Student: The target is a PPM-type phosphatase domain-containing protein from Chloroflexota: METRQVSSTVIEVLHLINRSNMMQTTQETLTTAQNERLHTLLLRNGAGRPVLALHIGSQQDSGLQRKYRPNEDCLFVMHGTMPSPAPALLPTPFVLLVVADGMGGQGYGRTASRLAVQSLVAYMSSSLSTQQSAQASLLALLRAGIQEANRVVYERNLRQHLGMGTTLMAVLLSETTASVAHVGDSRLYRYRPPTGLAQITRDHSVVAALVTAGIIEPDEIYTHPHRNQLYRSLGEQATVDVETTTLALAAGDILLVCTDGLWEMVRDQQIAAILTTPMPTPMDTAHALIQAALAGGGADNVSAIVAEASQVL

The starting minibinder has 70 residues: MVTDEEFKEAFLEVLKGFSEEDGESNGDSDEKNKEFLKNVVFIEMGQDEEEKREWFEDLKELARERRRRR

A model of the two together, with the target as the first chain:
């Protein structure tokens, strides 16, 4: 049993984690309960040598103020392999992390966020299945994928006379690099000891623009009357300005991808404290972040993905 | 209950739409998509069975829309 399952996929080491999702009895060194809670993945260089281990967990909640409404956030995580550019090299592992915060009355925010995420994931899957290019082209693919997601939401709005929209944040991890593309005010944070927590992405919000212009102070973004207004979101126009960046990953890094339901309720200092509190799994850390957002008011839908990078042993 | 294989099959239908839009590329595009999906794991795409079922239905509708519009 174990030998057949281990030998059945290209990413057999990474697949040990996924067997807890598909086959809960196959982990050689962990109990079934531990395996069900662990999503440990290996990132590899082009030669197939492991370079980082990732541990991933995620949680969502509708929030206290929206408890009986459909959650309009959408959260997605997948991993796989993409073709190697060299015939002697193994397929390259990747991890894709996505959040979207939908908006629009009568439940259309849920429609928009799901449509955007599904369109992005389909675009990326099609592109990665045939792509044999370097890391730099992954960022271009993410940008194009978000443009495709925008086009699909925009065209649905036109055909059905709707005004729905969504944010979209996509983080693609491969080897030791994160390729990041986003529209809106969902955020990517990185915690790196000893330097601490940093917000990697820029909010595409009216209040963030006001801070940049020197019109309001940074602390006012949390209380300003227009704090929920965005200047970039998907679905409003045929094209959208997608912001992209890359960052190097190192062992000891913790990434947090979240919607505004988290960071509006849980300030940076508390986020850092929770990320650095020892927990059995990143899913427990994500749960603690959600609980902190509920304790802070639970005003909105909340979503969090926690990815912890560690040294390969 | 919707299985990982059922999700992958619905997802493959969406991916075929992209290949058909690019013209009559050889059948290798479909085989590359199948090989890609063979090794894909959906770690998180729904919090419960109802949400997973909604994703599955949405993927099928997305595939139908792409065929009709493309």
């Amino acid at each position: 049993m174990e030998t057949r399952q281990v030998s059945s996929t290209v990413i057999e080491v990474l697949h040990l984690i996924n067997r807890s999702n598909m086959m809960q009895t196959t982990q050689e060194t962990l109990t079934t309960a531990q395996n069900e809670r662990l999503h440990t993945l290996l990132l590899r260089n082009g030669a197939g040598r492991p370079v980082l281990a990732l541990h991933i967990g995620s949680q969502q909640d509708s929030g206290l103020q929206r408890k009986y409404r459909p959650n309009e956030d959408c959260l997605f995580v997948m991993h796989g392999t993409m073709p190697s550019p060299a015939p002697a090299l193994l397929p390259t592992p990747f991890v894709l992390l996505v959040v979207a915060d939908g908006m629009g009355g009568q439940g259309y925010g849920r429609t928009a966020s799901r449509l955007a995420v599904q369109s992005l994931v389909a675009y990326m899957s099609s592109s990665l299945s045939t792509q044999q290019s370097a890391q730099a082209s992954l960022l271009a693919l993410l940008r194009a994928g978000i443009q495709e997601a925008n086009r699909v939401v925009y065209e649905r709005n036109l055909r059905q006379h709707l005004g729905m929209g969504t944010t979209l944040m996509a983080v693609l991890l491969s080897e030791t690099t994160a390729s990041v593309a986003h529209v809106g005010d969902s955020r990517l944070y990185r915690y790196r000891p000893p330097t601490g927590l940093a917000q990697i992405t820029r909010d595409h919000s009216v209040v963030a623009a006001l801070v940049t212009a020197g019109i309001i102070e940074p602390d006012e973004i949390y209380t300003h009357p227009h704090r929920n207004q965005l200047y970039r979101s998907l679905g409003e126009q045929a094209t959208v300005d997608v912001e992209t960046t890359t960052l190097a990953l190192a062992a000891g890094d913790i990434l947090l991808v979240c919607t505004d339901g988290l960071w509006e309720m849980v300030r940076d200092q508390q986020i850092a404290a929770i990320l650095t509190t020892p927990m059995p799994t990143p899913m427990d850390t994500a749960h603690a972040l959600i609980q902190a957002a509920l304790a802070g008011g639970g005003a909105d839908n909340v979503s969090a993905i926690v990815a912890e990078a560690s040294q390969v042993l | 209950m919707v299985t990982d294989e059922e999700f992958k099959e619905a997802f493959l239908e969406v991916l075929k739409g992209f290949s058909e839009e690019d013209g009559e590329s050889n059948g290798d595009s479909d085989e590359k998509n199948k090989e890609f999906l063979k090794n894909v794991v959906f770690i998180e795409m729904g919090q419960d069975e109802e949400e997973k079922r909604e994703w599955f239905e949405d993927l099928k509708e997305l595939a139908r829309e792409r065929r009709r519009r493309r």

Where do they meet?

Tutor: The binder's strand pairs with target V77 and H79. Helices 1 and 2 cover the target's V121 to T130 stretch, while helix 3 reaches target F76, Q118 and several arginines. Every structure and binding outcome here is computed, not measured.

Student: If I introduce E44A/Q47F, does binding go down?

Tutor: Yes, predicted binding drops, so the start remains the incumbent, our best design so far. Strand residue 44 keeps its backbone bond to target V77 but loses its hydrogen bond to S58. Loop residue 47 trades target Q60 for F76.

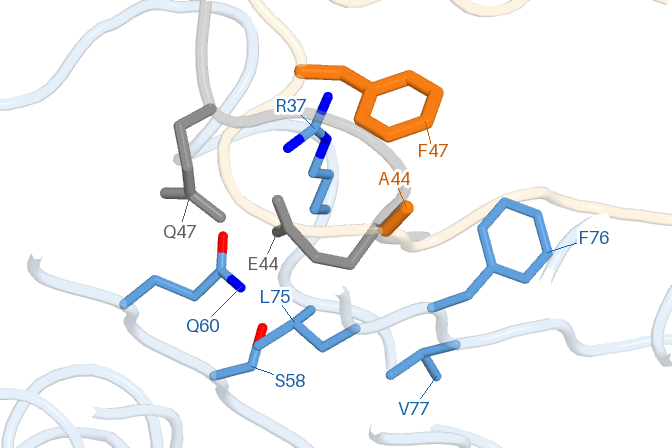
E44A/Q47F near target S58, Q60 and F76, with old side chains gray, new ones orange and target residues blue. The close-ups each come from a single predicted structure, whose polar contacts are dashed; some don't hold up in repeat predictions, and the text doesn't count them.

Student: Does E54Y/R66Y bring stronger binding than the incumbent's?

Tutor: No, predicted binding is about equal, and the incumbent stays. These helix 3 tyrosines give up salt bridges to target R110, R114 and E148 but still touch R110 and E148. A new bridge from binder E51 to target R114 may compensate.

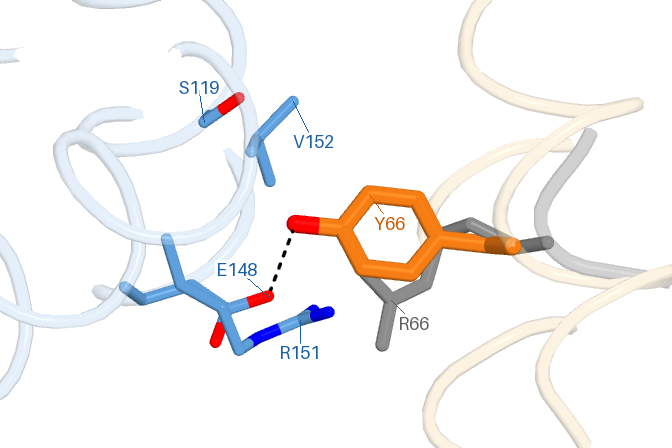
R66Y beside target E148 and R151.

Student: L15A/E51R/E65R: good idea or bad idea for binding?

Tutor: Bad idea; predicted binding falls sharply. In helix 1, A15 loses leucine's contacts with target A122 and S125. Binder R51 gains a hydrogen bond to target L75's backbone, but position 65 exchanges a salt bridge with target R156 for likely repulsion from R159.

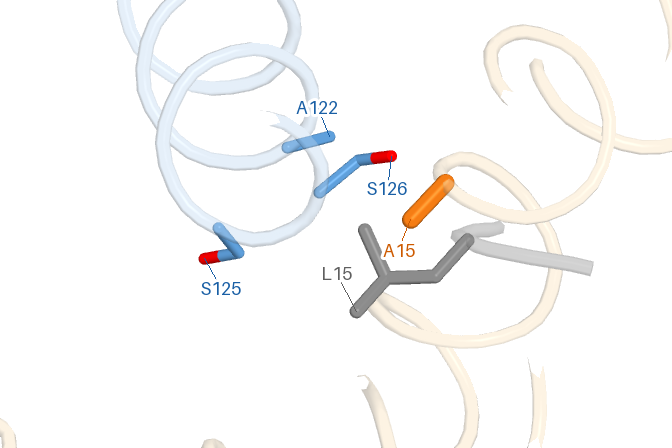
L15A beside target A122, S125 and S126.

Student: Is F18K/K32D/N39L a gain-of-affinity change?

Tutor: No, it greatly reduces predicted affinity, and the binder cannot be placed reliably. Previously, binder F18 lay against target A122, Y123 and S126, binder K32 touched target T130, and binder N39 made little contact. Charging the first patch may be costly.

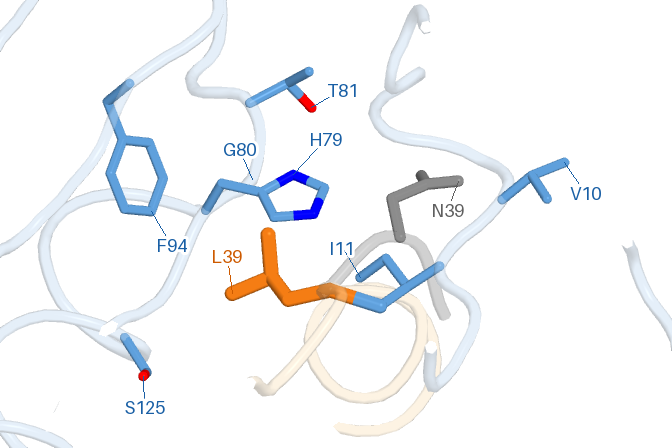
N39L with target H79, G80 and T81.

Student: If I introduce V41T/R70F, does binding go down?

Tutor: No, predicted binding goes up, making this the incumbent. Threonine, branched like valine and suited to strands, keeps the backbone pairing with target H79 and adds another hydrogen bond to it. Binder F70 makes no lasting contact, so T41 seems the likelier contributor, though neither is tested alone.

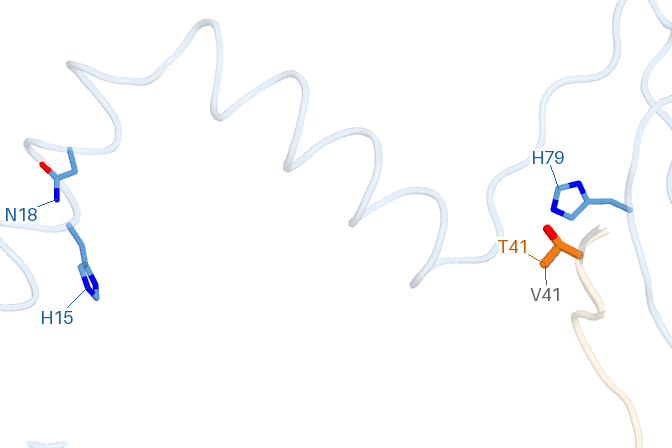
V41T beside target H79.

Student: Does F18M/W55F strengthen binding over the incumbent?

Tutor: Yes, stronger binding is predicted, and both mutations carry forward. Binder M18 keeps target A122 and Y123 while releasing S126 and E148. In helix 3, F55 keeps target C74, F76 and Q118, loses V117, and adds a backbone hydrogen bond with Q118. Smaller hydrophobic groups may fit more comfortably.

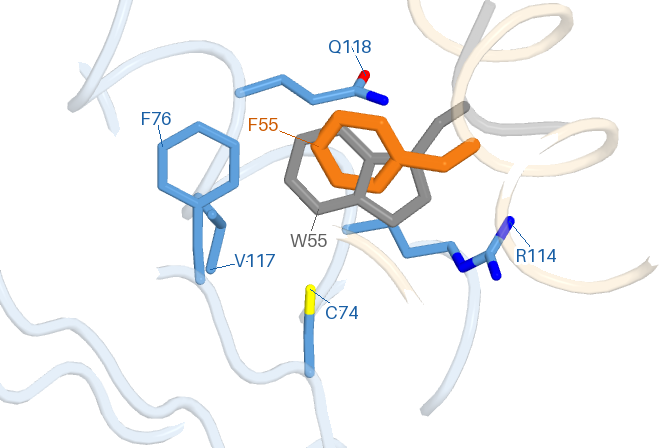
W55F among target C74, F76 and Q118.

Student: K32L/M45P/D58N: good idea or bad?

Tutor: Bad; modelled binding drops steeply. Binder L32 settles against target T130, but N58 loses aspartate's salt bridge to target R114. Loop residue 45 moves from target F76 to L75, and neighbouring binder E44 loses its backbone bond to target V77, perhaps because proline distorts the strand's end.

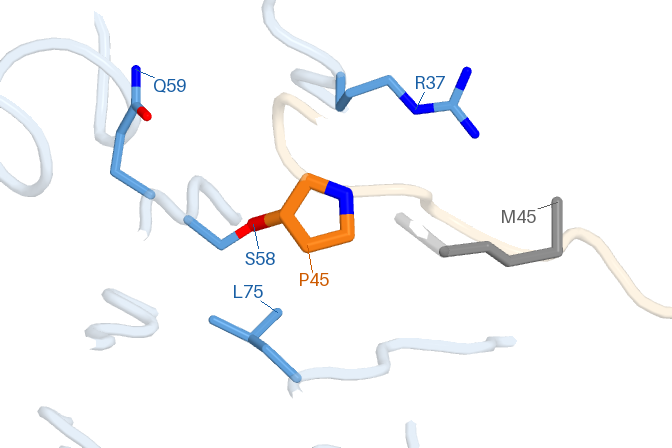
M45P near target L75, with the old binder laid onto the new pose.

Student: Does D4E/N33H/M45L gain affinity?

Tutor: Yes, predicted affinity improves, giving a new incumbent. In helix 2, residue 33 switches its hydrogen bond from target S129 to S126 and also rests against it. Binder L45 retains target F76, while binder E4 has no stable contact. The trial cannot apportion credit.

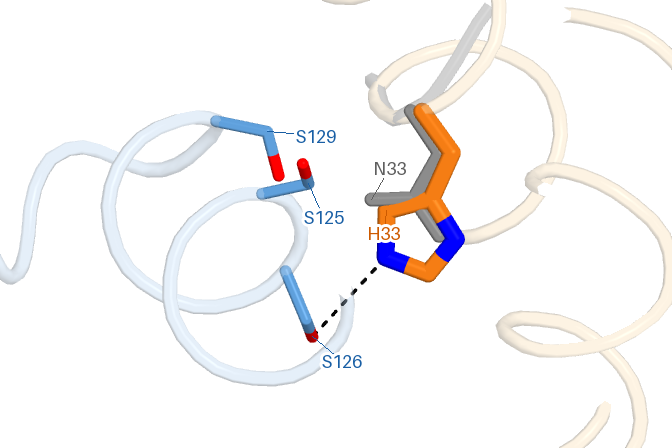
N33H beside target S126 and S129.

Student: If I now introduce K32L/L45P/D58N, does binding go down?

Tutor: Yes, predicted binding drops greatly. Binder positions 32 and 45 still touch target T130 and F76, respectively. Again, though, binder 58 loses its bridge to target R114, and binder E44 its backbone bond to target V77.

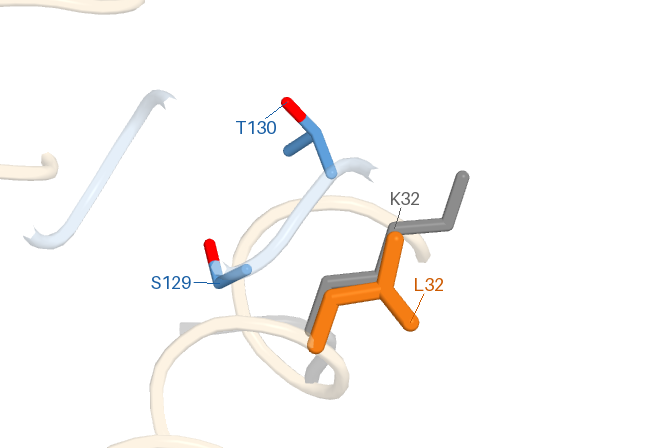
K32L beside target S129 and T130.

Student: Does N39H/L45V/R66N bind more strongly than the incumbent?

Tutor: No, computed binding weakens greatly. Binder H39 remains peripheral and V45 still meets target F76, but binder N66 loses the bridge to target E148. The pose shifts, taking binder F42 off target F76 and M78.

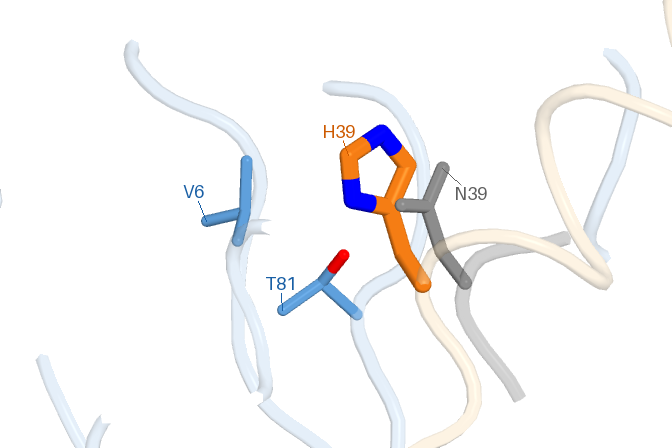
Binder N39H near target V6 and T81.

Student: Is N39Q/F42L/L59I a good idea for binding?

Tutor: No, predicted binding falls a long way. Strand residue 42 keeps target M78 but loses F76, suggesting the aromatic ring helps span both. Binder Q39 still only grazes the target, and I59 preserves contact with target Q118.

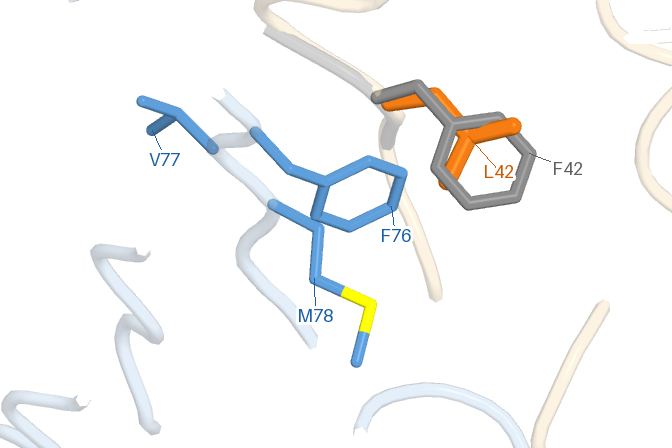
F42L beside target F76 and M78.

Student: Is L15R/E44F/E65V a gain-of-affinity combination?

Tutor: No, it reduces predicted affinity. Binder R15 hydrogen-bonds to target S126 but abandons A122 and S125. Binder F44 keeps the strand pairing without the bond to target S58, and binder V65 forfeits salt bridges to target R156 and R159.

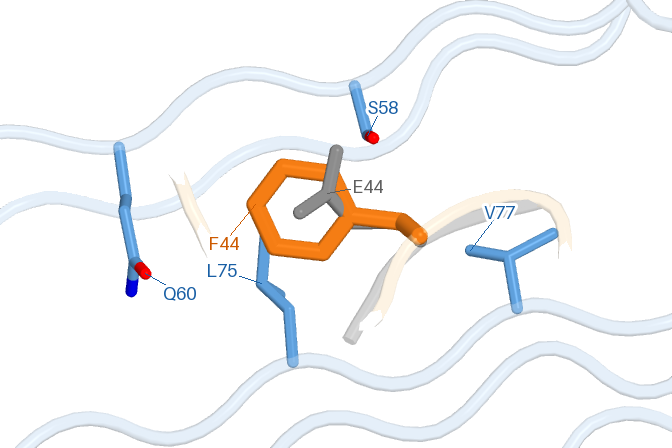
E44F among target S58, Q60, L75 and V77.

Student: With F11R/F36L/E54S, does binding go down?

Tutor: Yes, predicted binding plunges, with no trustworthy pose to explain it. In the incumbent, F11 covers target F76 and V121, F36 nestles among target F94, S125, L128 and S129, and E54 pairs with target R110 and R114. Disturbing any of these could matter.

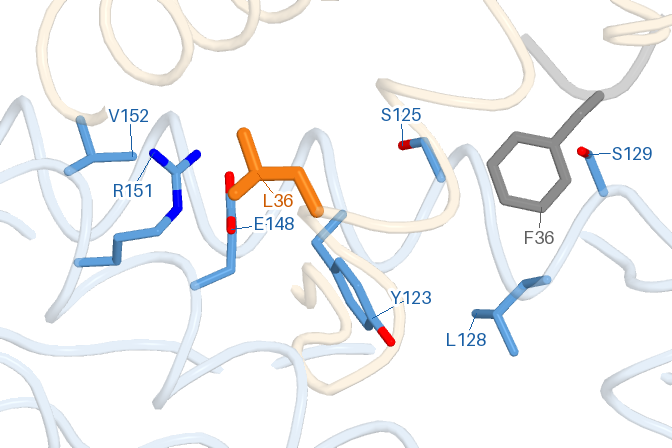
F36L near target S125, L128 and S129, with the variant laid onto the earlier design's pose.

Student: Does F11Y/L45M/E51K bring stronger binding?

Tutor: No, modelled binding weakens. Binder Y11 keeps target V121 but trades F76 for A122, possibly to accommodate its hydroxyl. Binder M45 retains target F76. Binder K51 only brushes target R114, though their like charges may be unhelpful.

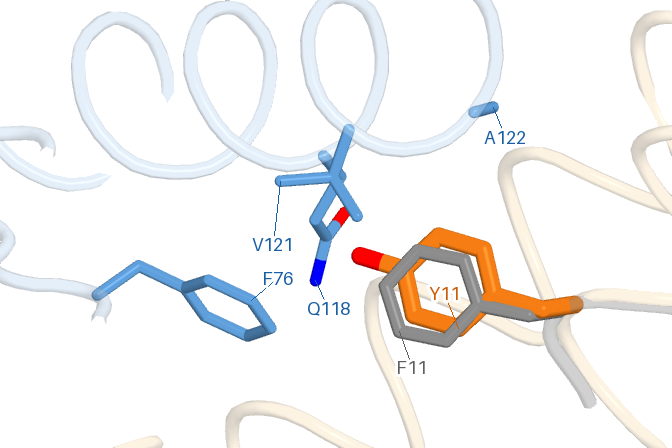
F11Y among target F76, V121 and A122.

Student: L15E/N39S/L62M: good idea or bad?

Tutor: Bad; expected binding drops heavily, and the binder repositions. Binder S39 gains hydrogen bonds to target T81, but binder E15 replaces leucine's packing with just a hydrogen bond to target S126. Binder 62 leaves target L115 and Q118 for S119. The new polar contacts apparently cannot repay the lost packing.

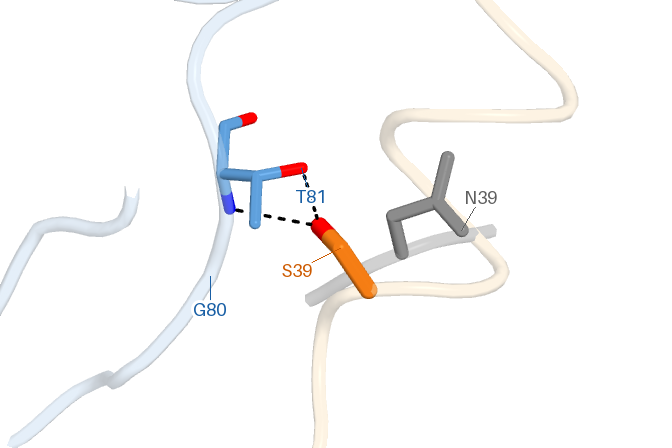
N39S beside target G80 and T81.

Student: Is L45P/D58N a gain-of-affinity pair?

Tutor: No, it reduces predicted affinity. Binder P45 still touches target F76, but binder E44's backbone bond to target V77 and position 58's salt bridge disappear. The drop is smaller than with K32L included, suggesting that mutation adds harm in this combination.

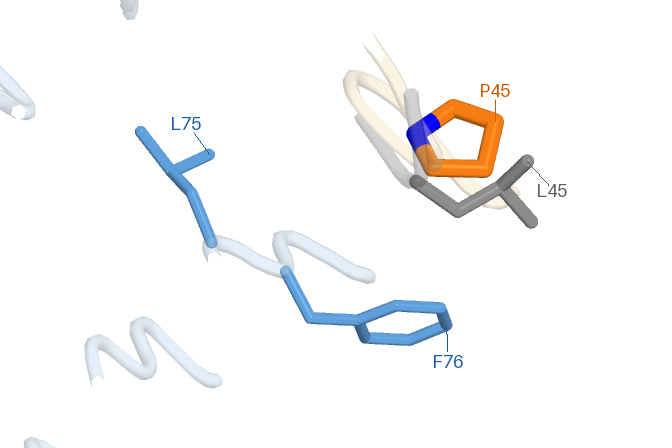
L45P beside target L75 and F76.

Student: Which design comes out best overall?

Tutor: The one carrying V41T/R70F, F18M/W55F and D4E/N33H/M45L, with a confidently modelled interface and far better predicted binding than the start: MVTEEEFKEAFLEVLKGMSEEDGESNGDSDEKHKEFLKNVTFIELGQDEEEKREFFEDLKELARERRRRF

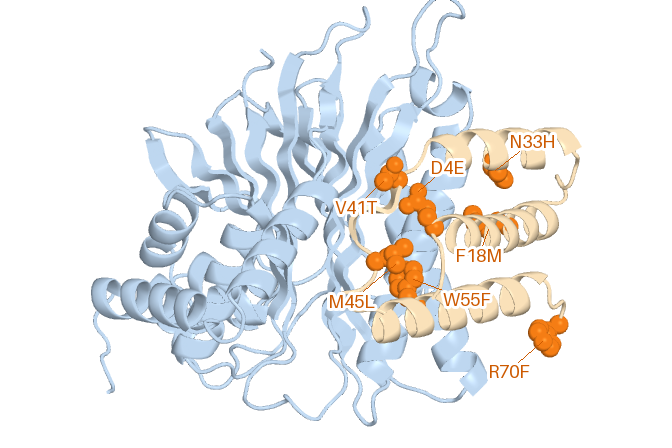
The final complex, with the target pale blue, the binder pale orange and side chains changed from the start as orange spheres.

Student: What does this target want from a binder?

Tutor: The predictions favor a binder strand at 41 to 44 paired with target V77 and H79, with hydrogen-bonding side chains at 41 and 44 and an aromatic ring at 42. Around it, they favor hydrophobic binder residues: F11, L45 and F55 on target F76, L15 and M18 on target A122, and F36 by target L128. Binder H33 supplies a polar contact with target S126, and acids at binder 54, 58 and 65 meet the target's arginines.

Because mutations come in groups, individual preferences remain inferences. The predictions argue against charge at binder 11, 15 or 18, smaller side chains at 15, 36 or 42, proline at 45, and removing helix 3's salt bridges without replacement contacts.